User: The target is a ferritin-like domain-containing protein from Chryseobacterium.

Target sequence: MENTKTVATLNDLLNITNDRIKGFTKVEDKVWDSYPALKLDYNQMVRESKVMRADLIDLINERGGEVDDTSTIAGALHRGWIDVKNSFSGDHAESTIQNVIFGEKAAINSYQEALQNGNLCPQSTIVVANQHMQLQASYQKFENFEKLLN

Starting binder: SKEDKKILRKLFKKLLKILQKDKEEYEEEKESATSSDLKEHYEPLIDIAEDIIDIIEDNLDNNKFDEDDFDELEEKIDEVFELERKVRRVKRNQ

The predicted pose of the binder on its target:
Amino acid sequence: MENTKTVATLNDLLNITNDRIKGFTKVEDKVWDSYPALKLDYNQMVRESKVMRADLIDLINERGGEVDDTSTIAGALHRGWIDVKNSFSGDHAESTIQNVIFGEKAAINSYQEALQNGNLCPQSTIVVANQHMQLQASYQKFENFEKLLN
Amino acid sequence: SKEDKKILRKLFKKLLKILQKDKEEYEEEKESATSSDLKEHYEPLIDIAEDIIDIIEDNLDNNKFDEDDFDELEEKIDEVFELERKVRRVKRNQ
């Protein structure tokens, strides 16, 4: 089966997933002193992101594609900007949570676009749709908490 | 504060290096793009990277670091993300 557009789309989502995982490494453990109720949900999100990464790699390999296991160019800039915001902010824990929420929303939007543009083969569509649902469920928990911060 | 500005200067210098590398990568990708439509989508991305560089350099040169420039930087950096997403969408459809 010709899968060139499927592989390109899966690599795009892989790059975005790698951005998410790199962003998670910037969250310091002391954040959870301020927001202990989110710690278990956050840890689940991190574990799920690593599984999502592995499943995207498997889909690419199964379709004869070359895995592009990199992160996005814009993601590197955003992560550098987070360091500036955290240095300027008076509440590092709140700022950190807001940045996690931003990154997850951006990923949800990218998944939605991938599902709508018709480039995914049927098997990949099922996997990507399932990952999209997982992202939305996890995001909803953090969005509800963000409303309490405001 | 004077100590806060020393920290911000270090972070802005690091950010400038990232941005210069990003701009070079976008320029390289534009040069290797196979269609004029894809090349055109890189132009706003390169332009906004230049705008961000200018703001960072002005703050470093004048030791400013004011809130209005921080708001502008955040807006423009968010826009880089959206513009790159458009480029990635066009690339997927080639």
């Amino acid at each position: 089966m010709e899968n060139t557009k499927t592989v390109a789309t899966l690599n795009d989502l892989l790059n975005i997933t790698n951005d998410r995982i790199k962003g998670f490494t910037k969250v310091e453990d002391k954040v959870w002193d301020s927001y202990p109720a989110l710690k278990l949900d956050y840890n689940q999100m991190v574990r799920e992101s690593k599984v999502m990464r592995a499943d995207l790699i498997d889909l690419i390999n199964e379709r004869g594609g070359e895995v592009d296991d990199t992160s996005t160019i814009a993601g590197a800039l955003h992560r550098g900007w987070i360091d500036v915001k955290n240095s300027f902010s008076g509440d590092h824990a709140e700022s950190t949570i807001q940045n996690v929420i931003f990154g997850e929303k951006a990923a949800i939007n990218s998944y939605q676009e991938a599902l709508q543009n018709g480039n995914l083969c049927p098997q990949s569509t099922i996997v990507v749709a399932n990952q999209h649902m997982q992202l939305q469920a996890s995001y909803q928990k953090f969005e509800n908490f963000e409303k309490l911060l405001n | 504060s004077k100590e806060d500005k020393k920290i911000l200067r270090k972070l802005f210098k690091k950010l400038l290096k990232i941005l210069q590398k990003d701009k070079e990568e976008y320029e390289e990708e534009k040069e290797s793009a196979t269609s004029s439509d894809l090349k055109e989508h890189y132009e706003p991305l390169i332009d906004i990277a230049e705008d961000i560089i200018d703001i960072i350099e002005d703050n470093l040169d004048n030791n400013k670091f004011d809130e209005d420039d921080f708001d502008e930087l955040e807006e423009k950096i968010d826009e880089v993300f959206e513009l790159e997403r458009k480029v990635r969408r066009v690339k997927r459809n080639q």

All structures and outcomes here are computed predictions, untested by experiment. What does L19→V/F70→N/Q94→F do to the binder?

Model: Computed binding is about level, so the start remains the parent sequence. V19 still meets target L77, N70 keeps the old ring's contacts with target W81 and F88, and position 94 stays clear of the target. Smaller side chains seem tolerated at 19 and 70.

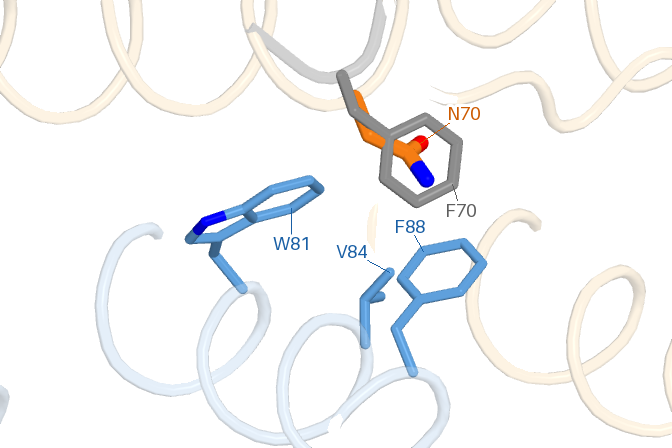
F70→N beside target W81, V84 and F88, with the old side chain gray, the new one orange and target residues blue. In every panel, a dashed line is a polar contact in that particular model; the description keeps to bonds found in a majority of the models.

User: What about L19→F/L73→A/E74→F?

Model: The design is far less likely to bind, by the model, and has no reliable placement. In the parent, binder L73 and E74 lie against target W81, and E74 forms a salt bridge with target K85. Alanine offers less surface and phenylalanine has no charge, though crowding at 19 could also matter.

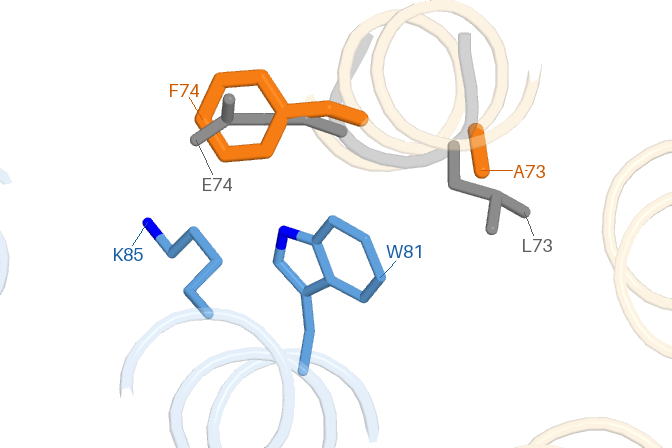
L73→A and E74→F near target W81 and K85, overlaid on the parent's pose.

User: And L8→F/L19→Y/F70→R?

Model: Computed binding drops sharply, again leaving the pose uncertain. Binder L8 only grazed the target, but L19 met target L77, and F70 met target W81 and F88. Extra bulk or a charge may suit these nonpolar surfaces poorly.

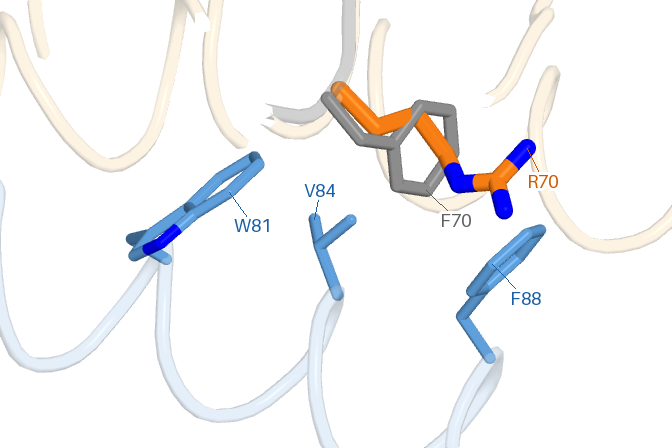
F70→R near target W81, V84 and F88, overlaid on the parent's pose.

User: How does E74→T/D78→P fare?

Model: The modelled interaction is essentially unchanged, and the parent stays. T74 gives up the salt bridge to target K85 and most contact with target W81, while P78 leaves target F102. Those contacts appear dispensable here.

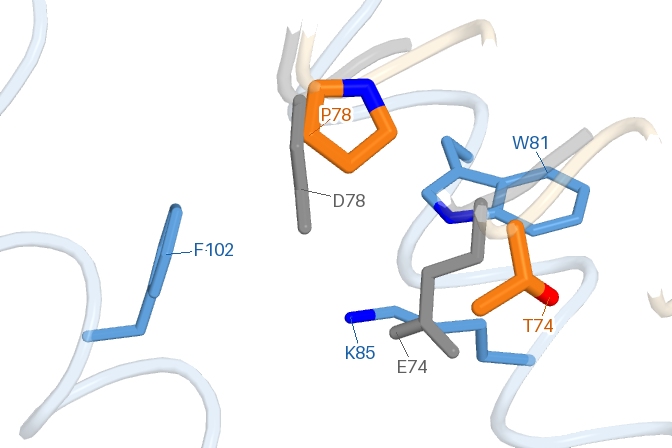
E74→T and D78→P with target W81, K85 and F102.

User: What happens with E84→Q/R89→D?

Model: It is predicted to bind much more weakly. Q84 keeps the hydrogen bond to the backbone of target A74. At 89, however, a salt bridge with target E113 gives way to neighbouring negative charges, making repulsion the likelier cause.

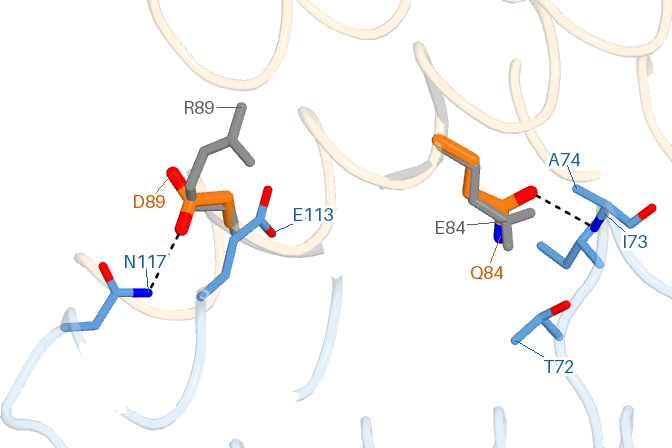
E84→Q and R89→D with target T72, I73, A74, E113 and N117.

User: And L11→W/D22→F?

Model: These changes are expected to hurt. W11 covers target D83 and V84 as leucine did, and F22 adds target L77 to its contact with target I73. The contacts do not explain the decline.

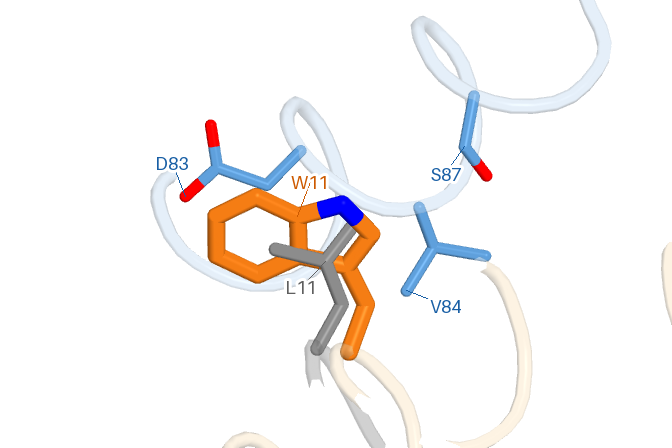
L11→W beside target D83, V84 and S87.

User: What does L19→A/E25→L/D78→E do?

Model: Computed binding goes up, and this becomes the parent sequence. A19 largely withdraws from target L77, L25 offers target I73 a nonpolar partner in place of an acid, and E78 stays against target F102. Less crowding and a better hydrophobic match are plausible, but no change is isolated.

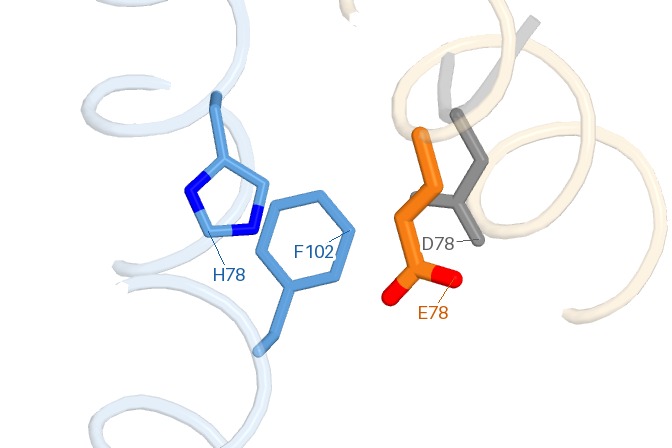
D78→E beside target H78 and F102.

User: How about L11→K/I18→H/E82→Q?

Model: The modelled interaction gets weaker. K11 gains a salt bridge to target D83 and a hydrogen bond to target S87, but binder K14 loses its own bridge to that aspartate. H18 puts a polar ring against target A76 and L77, which probably prefer isoleucine. Q82 makes no lasting contact.

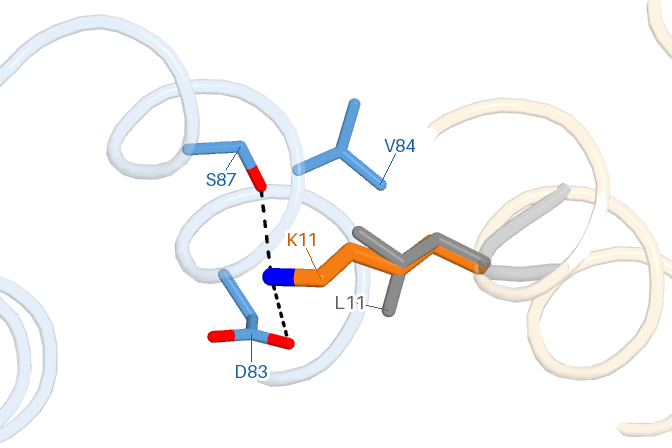
L11→K near target D83, V84 and S87, with the old binder overlaid on the new pose.

User: And D22→N/F81→V/E84→D?

Model: Predicted binding holds steady, so the parent is retained. N22 gains a hydrogen bond to the backbone of target I73, while D84 loses one to target A74. V81 keeps target H78 and F102 but no longer reaches target A74 and G75. Gains and losses may cancel.

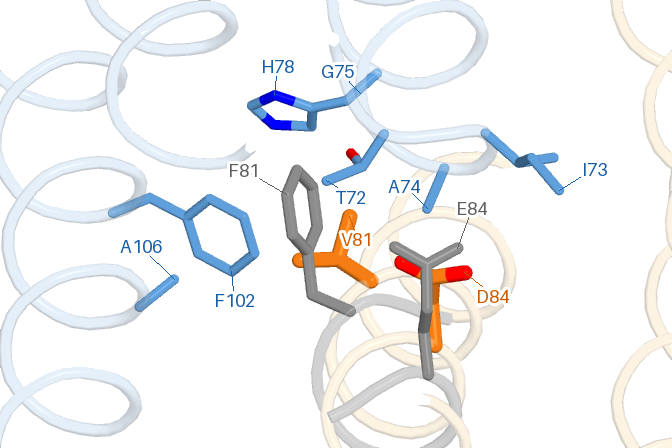
F81→V and E84→D with target T72, I73, A74, G75, H78, F102 and A106.

User: What about F12→Y/Y26→S/R89→K?

Model: This design is less likely to bind, by the model. Y12 still meets target V84, but S26 loses target I73, and K89 drops the salt bridge to target E113. Either loss could be responsible.

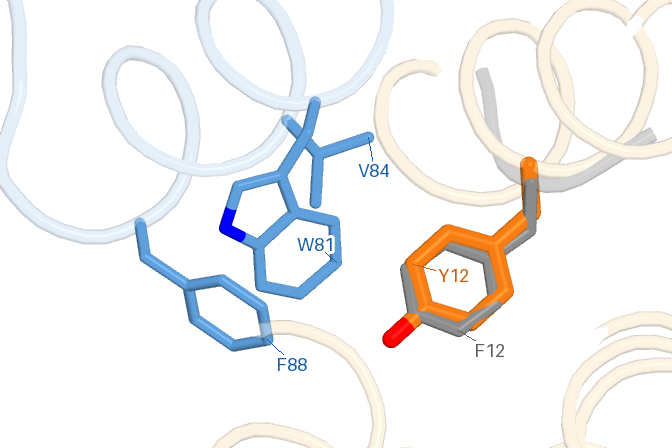
F12→Y beside target W81, V84 and F88.

User: How does F65→W/F70→M/R85→I turn out?

Model: It is predicted to bind more tightly and becomes the parent sequence. W65 stays off the target, and flexible M70 keeps target W81 and F88. I85 gives up a salt bridge to target E113 and only brushes target A106 and S110. Meanwhile, binder E84 gains a hydrogen bond to the backbone of target I73, so the benefit may be indirect.

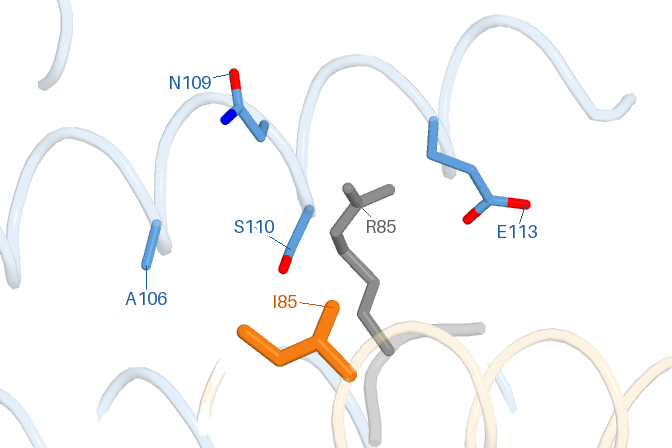
R85→I with target A106, N109, S110 and E113.

User: And L8→F/E84→I?

Model: Computed binding falls steeply. F8 settles against target V84 and F88, but isoleucine cannot make the hydrogen bonds that E84 formed with the backbone of target I73 and A74. That loss is a likely cause, although both designs containing F8 fare badly.

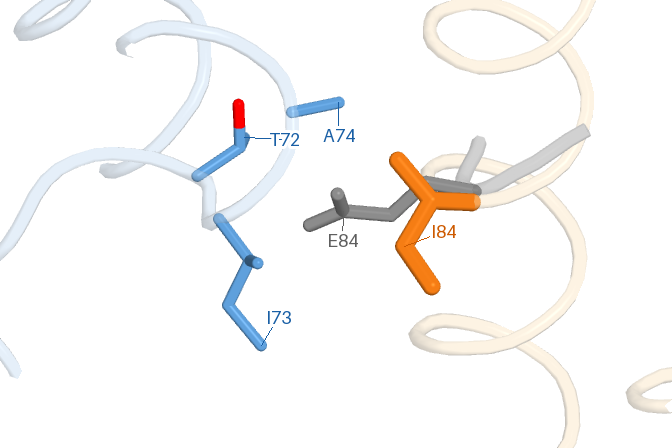
E84→I beside target T72, I73 and A74.

User: What does A19→L/I77→F do?

Model: The pair is expected to hurt. L19 regains contact with target L77, while binder F77 keeps target L77 and W81 but loses target H78. Binder L15 and I18 also lose contacts, suggesting that the added bulk pushes the first helix away.

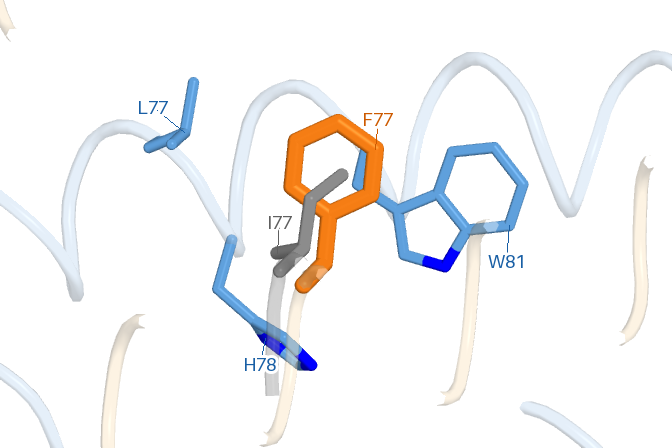
I77→F beside target L77, H78 and W81.

User: How about L8→M/E82→Y?

Model: The design is predicted to bind more weakly. M8 reaches target F88, and Y82 adds target A106 to its contact with target F102. Elsewhere, binder R88 loses its salt bridge to target D12 and binder N93 its hydrogen bond to target N119, perhaps outweighing those gains.

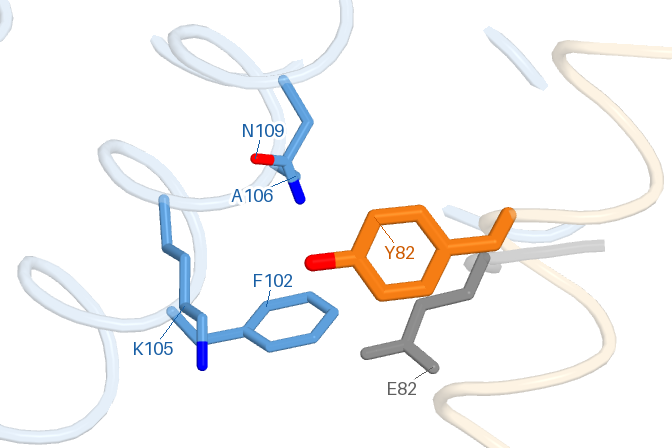
E82→Y with target F102, K105, A106 and N109.

User: And I77→V/E84→D?

Model: Computed binding goes down. V77 keeps the same partners, but the shorter D84 loses target T72 and I73, holding only target A74. Aspartate was tolerated in an earlier combination, so glutamate's reach may matter more in this parent, or the smaller valine may contribute.

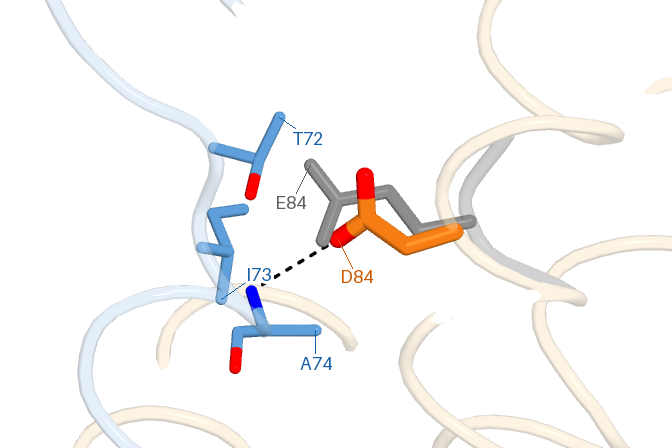
E84→D beside target T72, I73 and A74.

User: What happens with F81→Y/R92→I?

Model: The modelled interaction gets stronger, making this the parent sequence. Y81 keeps the ring's contacts with target A74, G75 and F102 and adds a hydrogen bond to target D19. I92 trades salt bridges with target D12 and E113 for a fit against target K5, A8 and D12, while binder R89 picks up a bridge to that aspartate. The new hydroxyl is a plausible contributor, but either change may help.

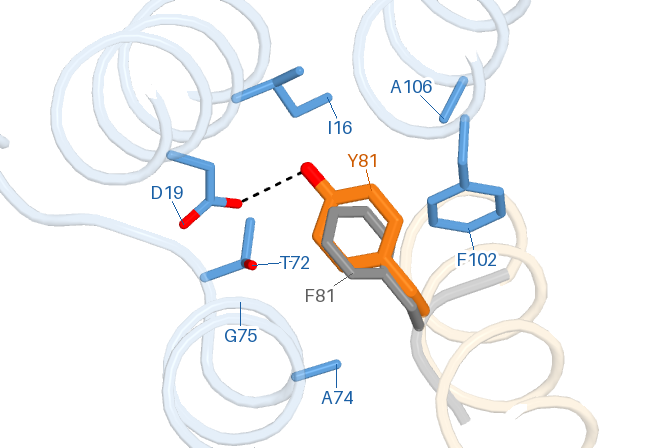
F81→Y with target I16, D19, T72, A74, G75, F102 and A106.

User: And D22→P/E29→R/L73→Y?

Model: It is much less likely to bind, by the model. P22 touches target I73 and L77, R29 remains peripheral, and binder Y73 still meets target W81. Yet binder L15 and I18 both lose target L77. Proline may distort the first helix, or tyrosine may crowd the interface.

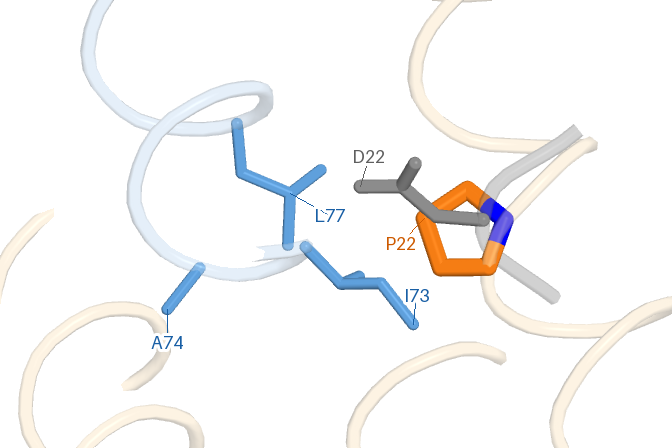
D22→P beside target I73, A74 and L77.

User: Which design is best overall?

Model: The one carrying L19→A/E25→L/F65→W/F70→M/D78→E/F81→Y/R85→I/R92→I. It is predicted to bind far more tightly than the start, with a confidently modelled interface.

Final sequence: SKEDKKILRKLFKKLLKIAQKDKELYEEEKESATSSDLKEHYEPLIDIAEDIIDIIEDNLDNNKWDEDDMDELEEKIEEVYELEIKVRRVKINQ

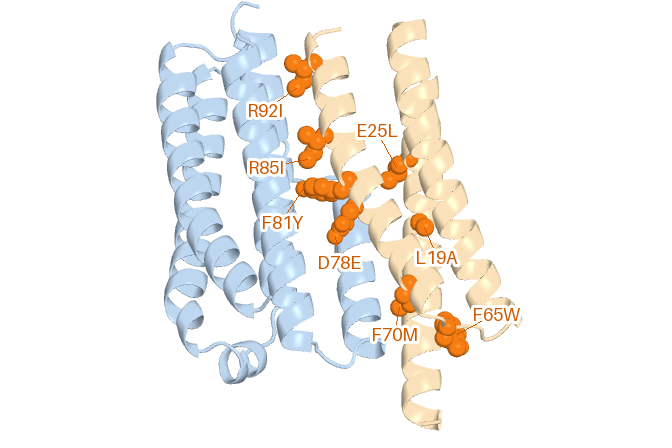
The final complex, with the target pale blue, the binder pale orange and side chains that differ from the start as orange spheres.

User: What does this target want from a binder?

Model: The predictions favor nonpolar cover for target I73, L77, W81, V84 and F88. Binder L11, F12, L15, I18, L25 and Y26 supply it from the first helix, and M70, L73 and I77 from the third. Position 19 does best with a small side chain.

They also favor well-placed polar groups: binder E84 reaching the backbone of target I73 and A74, binder Y81 bonding to target D19, and binder R88 and R89 near target D12. Isoleucine is accommodated at binder positions 85 and 92, so not every salt bridge needs keeping.

Since the changes come in groups, the cautions are inferences: avoid an acid at binder position 89, a nonpolar residue at 84, proline at 22 and large rings at 8, 19, 73 or 77. Extra contact at one position does not reliably raise computed binding, especially when contacts elsewhere are lost.